Reshaping a nanobody against a C40 family peptidase

This site on a C40 family peptidase from Polaribacter poses a mixed chemical problem. A helix and nearby strands present hydrophobic side chains among charged ones, so a binder must cover greasy surface while leaving polar groups either paired or wet.

Target sequence: MRKWYIVLLILSLVITSCSSTKNVNNSSRKRVNKTVSKVDRVVANALKYEGVKYRFGGTTTKGMDCSGIVYVSYLEENIQLPRISRDMAKRGRKIALKKAKKGDLLFFKTSKKGRGINHVGLIIAVSNGSIRFIHATTSKGVIISDLSQKYWKNAYVKTNRIL

Starting nanobody: EVQLVESGGGLVQAGGSLRLSCAASGSIRLGFLARWYRQAPGKQRELVASIYDNGATDYVDSVKGRFTISRDNAENTLYLQMNSLKPEDTAVYYCWDILLSGGFGSYWGQGTQVTVSS

Co-folded model of the target and the binder:
Amino acid sequence: MRKWYIVLLILSLVITSCSSTKNVNNSSRKRVNKTVSKVDRVVANALKYEGVKYRFGGTTTKGMDCSGIVYVSYLEENIQLPRISRDMAKRGRKIALKKAKKGDLLFFKTSKKGRGINHVGLIIAVSNGSIRFIHATTSKGVIISDLSQKYWKNAYVKTNRIL
Amino acid sequence: EVQLVESGGGLVQAGGSLRLSCAASGSIRLGFLARWYRQAPGKQRELVASIYDNGATDYVDSVKGRFTISRDNAENTLYLQMNSLKPEDTAVYYCWDILLSGGFGSYWGQGTQVTVSS
Repeated sequence: MRKWYIVLLILSLVITSCSSTKNVNNSSRKRVNKTVSKVDRVVANALKYEGVKYRFGGTTTKGMDCSGIVYVSYLEENIQLPRISRDMAKRGRKIALKKAKKGDLLFFKTSKKGRGINHVGLIIAVSNGSIRFIHATTSKGVIISDLSQKYWKNAYVKTNRIL
Repeated sequence: EVQLVESGGGLVQAGGSLRLSCAASGSIRLGFLARWYRQAPGKQRELVASIYDNGATDYVDSVKGRFTISRDNAENTLYLQMNSLKPEDTAVYYCWDILLSGGFGSYWGQGTQVTVSS
């Protein structure tokens, strides 16, 4: 009853012989269908994989690697990126970190040895200078991390925008 | 600690309606994306509906026109209005949100049972 229930179905017994109460409910059920941006769809695609375990070369719910989650999240929106993070870092345009947005890619070098970029994450949110990204890690699988964490902050190399 | 708590489940006859609610605990605000999932006995959990912070929605085909997802950012609550329920809608329903202001990662509710008798 509280809630238009019922309500509100306007009046009682004898008076309910009229069907006018149903018209009120029809107008309250209209909803605004807004277009979902391609960026938001890419991020939403990636978020389906949170908790998936790490698997080198993986691109499915049976296991994913860092570039695998980014690769499939963009591919589901018909954007094919290179499969490995080092090549992925050559696509799109470079973005200053202060201008980073949801959907941008963060590239990292997590080893002092080897050839530069070896890790990638997808930004899911930027708020009050905080940048949160989804990525696959060898120890925890697909997780959300904050770029302010010392490990990721120190490993950070650059940001690229695909869309 | 952040918790999502579902309510409004129950037993209903086919053709009936239920409204599910999902409240986020504390002063934590719902994130840019919220969802309802369901898991029927013996089946994998499936996405039912999504709602973005701008009000955009998406639905699985089997519920389009019957279910309506909505969010109330002031009350920090996610809803699922389920009309014209069918026995195949019988499942445990889970809310999910990416809670940006309250912590890292996504959060799941514990689930609420919906049973539709024929």

Every structure and every change in binding described here is computed rather than measured. Numbering is sequential along each chain, not by an antibody scheme, and residues belong to the nanobody unless labelled as the target's.

Of the three binding loops, CDR1 and CDR2 start out against the helix around target A44, while CDR3 reaches target L47, E50 and I124. Each mutant is compared with the parent, the best design so far.

1. S101G+F104A trims two CDR3 side chains, both grazing target R132, with F104 also brushing target I144. Predicted binding is stronger, and this becomes the parent. G101 still grazes target R132, and A104 lies lightly against target I144 and S145. The backbones of I98 and L99 gain hydrogen bonds to target R132, and N54 gains one to the backbone of target T35. Less bulk may let the loop settle, though neither swap can be credited alone.

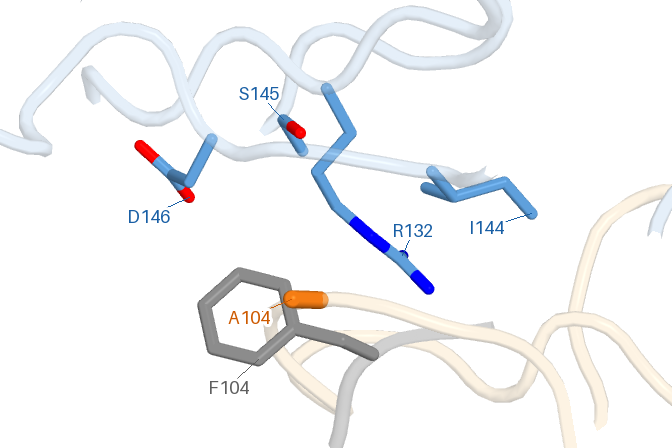
F104A beside target R132, I144, S145 and D146, with the old side chain gray, the new one orange and target residues blue. Here and below, any dashes link polar atoms that lie close in one sampled model; the text counts only contacts that most of the models share.

2. Y52F removes the hydroxyl from a CDR2 ring resting on target V36, D40 and A44. The swap is predicted to be harmless, and the parent stays. Phenylalanine covers the same residues, suggesting that the ring does the work.

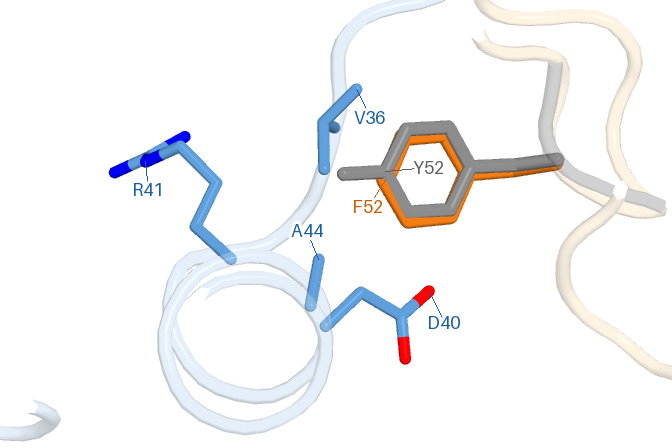
Y52F with target V36, D40, R41 and A44.

3. L30F+L100E replaces leucines in CDR1 and CDR3, neither in sustained contact with the target. The mutant is a better predicted binder, and both swaps carry forward. F30 remains off the interface, while E100 just reaches target R132. An acid near that arginine may be favorable, but the contact is slight and the two contributions cannot be separated.

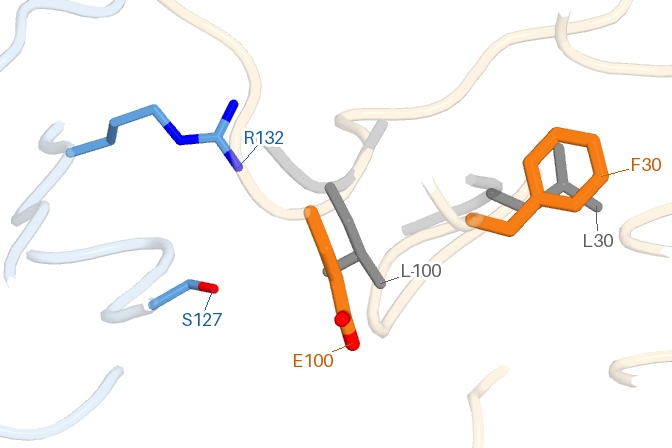
L30F+L100E with target S127 and R132.

4. F32Y+S106K alters a CDR1 ring nestled against target D40, V43, L47 and K102, and a CDR3 serine hydrogen-bonded to target E50. The pair is predicted to be severely damaging and is dropped. No reliable bound arrangement emerges, so there are no new contacts to read. Burying a hydroxyl or accommodating a long lysine could each be costly.

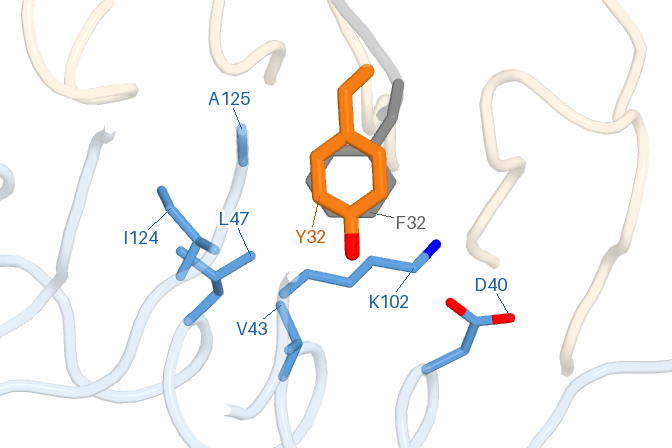
F32Y with target D40, V43, L47 and K102.

5. G102S adds a side chain to a CDR3 glycine that skims target R132. Predicted binding is essentially unchanged, so the parent is kept. S102 brushes target S130, R132 and D146, while the backbones of G101 and G103 gain hydrogen bonds to target R132 and D146, respectively. Such bonds may merely replace those made with water.

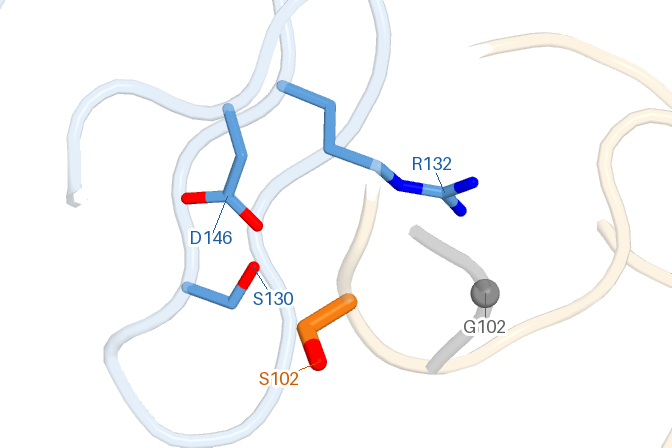
G102S near target S130, R132 and D146, with the old binder overlaid on the new pose.

6. R35L+L99I changes a CDR1 arginine that hydrogen-bonds to the backbone of target A44, and a CDR3 leucine whose backbone bonds to target R132. Predicted binding is much weaker, and the parent stands. L35 lies against target L47, while I99 only grazes target S127 and R132. The nanobody shifts, bringing Y37 and Q44 onto the target, but F32 leaves target L47 and G105 loses its backbone bond with target I144. Leucine cannot make arginine's side-chain hydrogen bond, a plausible cause that this pair does not isolate.

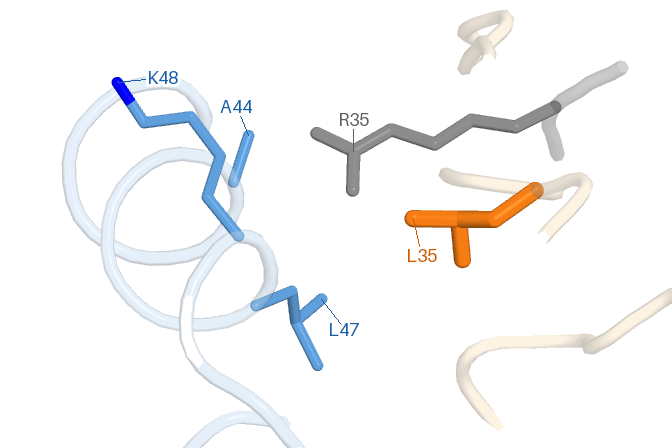
R35L with target A44, L47 and K48.

7. G101T+S106T puts threonines into CDR3, where G101 lightly touches target S127 and R132 and S106 bonds to target E50. This is a poorer predicted binder and is set aside. T101 grazes target S127, while T106 keeps the hydrogen bond and adds packing against target I144. However, the pose moves and G105 loses its backbone bond with that isoleucine. Either branched side chain might distort the loop.

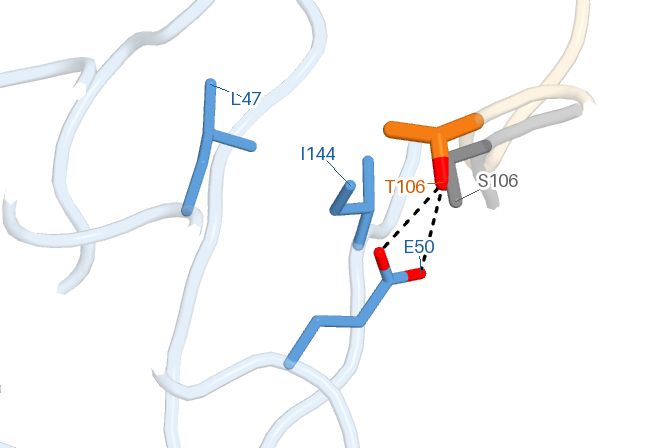
S106T with target L47, E50 and I144.

8. Y52F+S106Q changes the ring lying on target V36, D40 and A44, and lengthens the side chain bonded to target E50. The combination is predicted to be very harmful and is discarded. F52 keeps its contacts, but Q106 leans on target E50 without the hydrogen bond, and the pose shifts. Since Y52F is tolerated in an earlier parent, glutamine is the likelier cause.

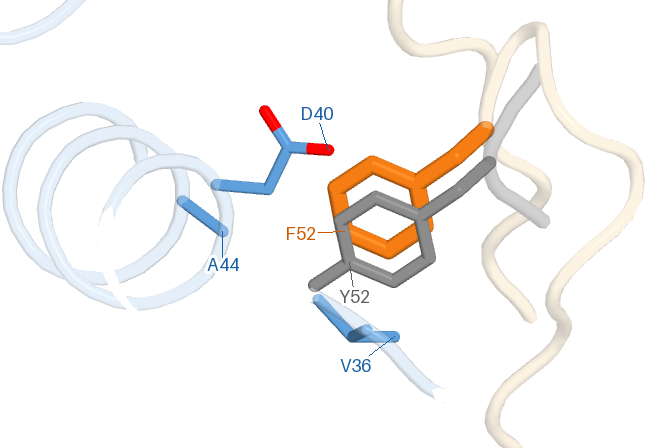
Y52F with target V36, D40 and A44.

9. F32L+A104S replaces the ring against target D40, V43, L47 and K102, and the alanine skimming target I144 and S145. Predicted binding is far weaker, so neither swap is kept. L32 only brushes target A125 and S127. S104 bonds to the backbone of target D146, E100 bonds to target S127, and D53 forms a salt bridge with target K102. These polar gains apparently cannot replace the aromatic packing, although A104S may share the blame.

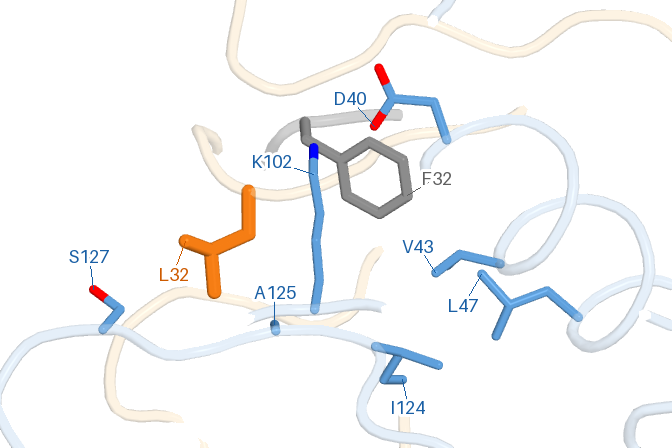
F32L with target D40, V43, L47, K102, A125 and S127.

10. L99M+G102P changes two CDR3 neighbors of target R132: L99 bonds to it through the backbone, and G102 grazes it. The swaps are predicted to be tolerated, without displacing the parent. M99 keeps the bond, and P102 brushes target S130, R132 and D146. The backbone bonds seen with G102S reappear, while I98 loses contact with target L47. Since both serine and proline fit, position 102 seems not to need glycine's flexibility.

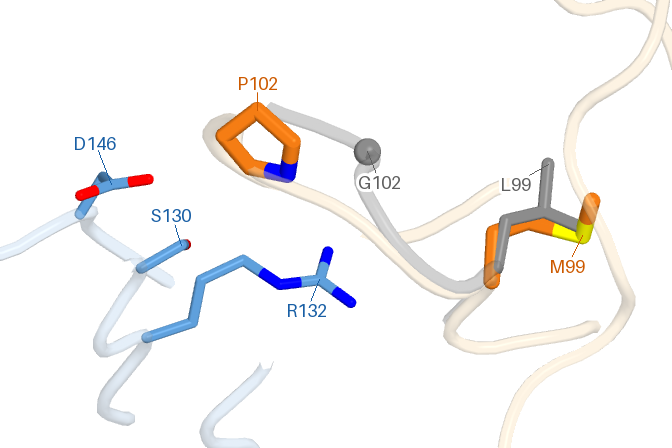
L99M+G102P near target S130, R132 and D146, with the old binder overlaid on the new pose.

11. S106N exchanges the hydroxyl bonded to target E50 for an amide. The mutant is a much poorer predicted binder, and serine stays. N106 scarcely reaches target E50. Nanobody framework L47 gains packing against target K48, but F32 loses target L47 and G105 loses its bond with target I144. Together with the lysine, threonine and glutamine mutants, this single swap suggests that the position has little room beyond serine.

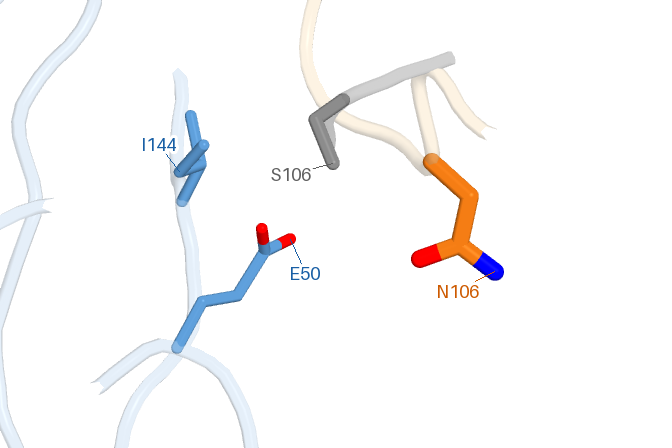
S106N with target E50 and I144.

12. Y52F returns alone on the current parent, whose tyrosine still covers target V36, D40 and A44. Predicted binding is about the same, and tyrosine is retained. The ring keeps its partners despite a shift in pose. Because mutant 8 has this same parent, its loss points more firmly to S106Q.

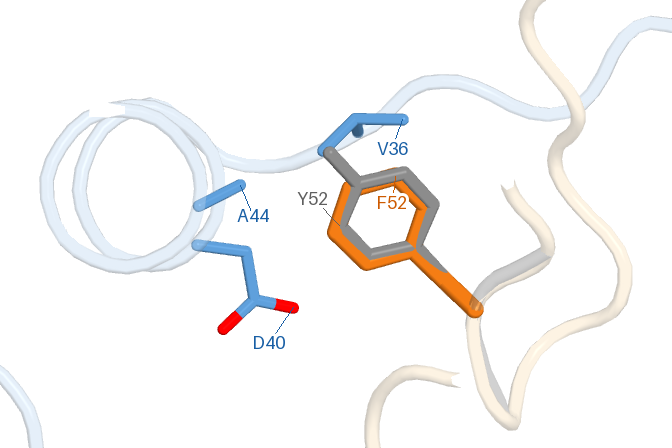
Y52F beside target V36, D40 and A44, with the old binder overlaid on the new pose.

13. G31S changes a CDR1 glycine that has no lasting target contact. The swap is predicted to be helpful and joins the parent. S31 also stays off the target, while the backbone of G105, over in CDR3, gains a hydrogen bond to target R132. Local contacts do not explain the gain, though serine might restrain the loop beside F32.

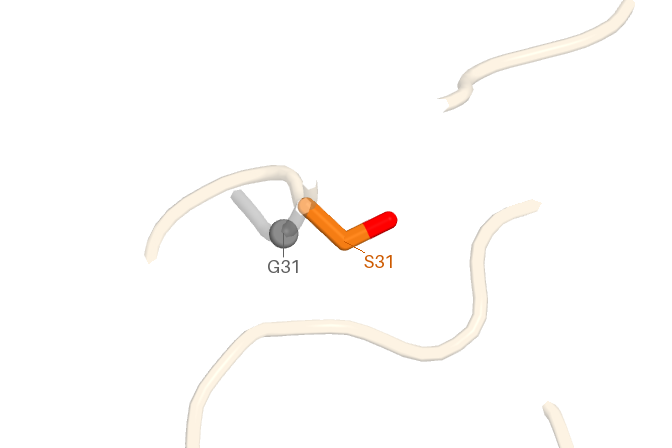
G31S, with no target residue near enough to draw.

14. G55R places a long, positive side chain in CDR2, where glycine brushes target K34. It is predicted to be harmless but is not adopted. R55 finds no steady partner on the target and probably faces solvent.

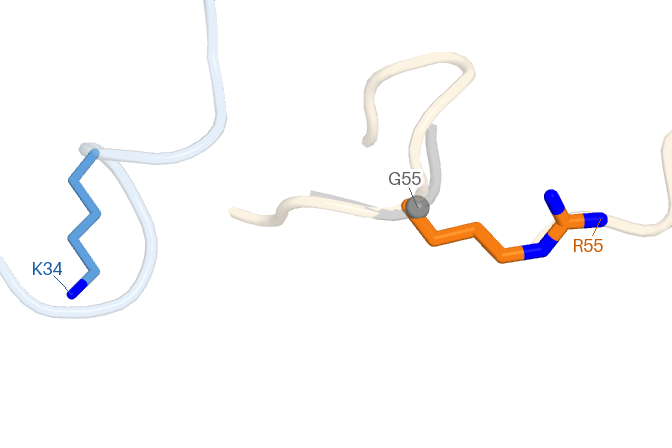
G55R with target K34.

15. L99I moves the side-chain branch of a residue whose backbone bonds to target R132. Predicted binding holds level, leaving the parent in place. The bond persists, as it does with methionine, which fits a mainly backbone role. This makes R35L the likelier problem in mutant 6, although that parent lacks G31S.

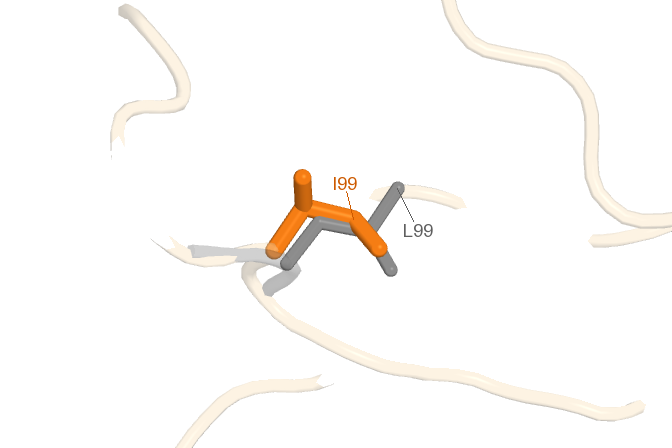
L99I, with no target residue near enough to draw.

16. I98D introduces an acid where a CDR3 isoleucine presses against target I124 and bonds through its backbone to target R132. The swap is predicted to be highly damaging and is rejected. The mutant cannot be placed on the target with confidence. Most likely it both loses hydrophobic packing and pays to strip water from a charge.

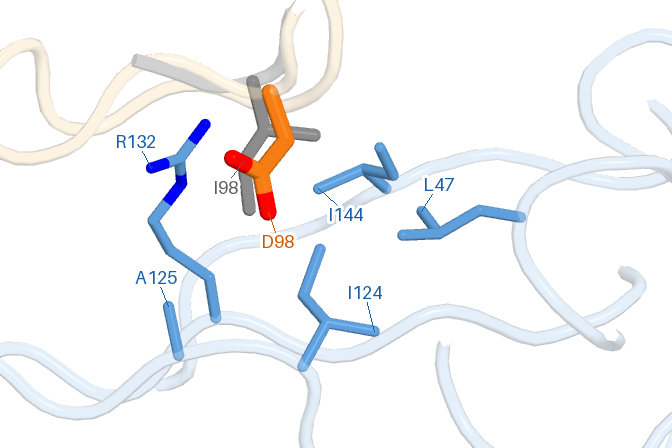
I98D overlaid on the parent's pose, with target L47, I124, A125, R132 and I144.

The best design is mutant 13, which carries L30F+G31S+L100E+S101G+F104A and is a far better predicted binder than the start.

Final sequence: EVQLVESGGGLVQAGGSLRLSCAASGSIRFSFLARWYRQAPGKQRELVASIYDNGATDYVDSVKGRFTISRDNAENTLYLQMNSLKPEDTAVYYCWDILEGGGAGSYWGQGTQVTVSS

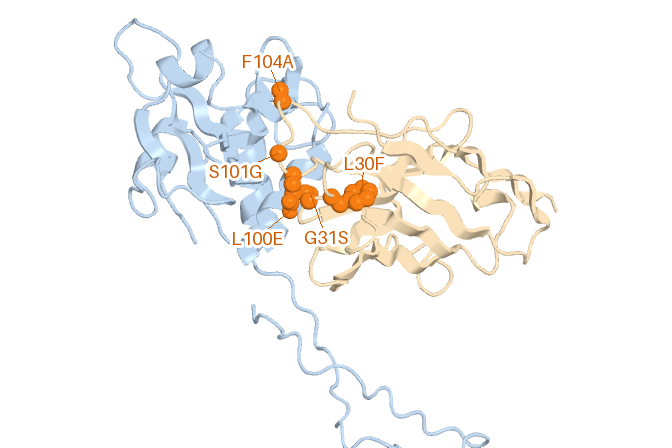
The final complex, with the target pale blue, the nanobody pale orange and side chains that differ from the start as orange spheres.

Against this target, the predictions favor hydrophobic cover for the helix and nearby strand: phenylalanine at 32, tyrosine or phenylalanine at 52, and isoleucine at 98. L33 and W96 also pack there, though neither is varied. The favored polar anchors are R35, reaching the backbone of target A44, and a small serine at 106, bonded to target E50.

They also favor small residues at 101 and 104, in a CDR3 whose backbone bonds to target R132 and I144. Serine at 31 helps without direct contact, and F30 with E100 helps as a pair. Positions 55, 99 and 102 allow some variety. The predictions argue against an acid at 98 or anything larger than serine at 106 and, on the weaker evidence of paired swaps, against replacing F32 or R35.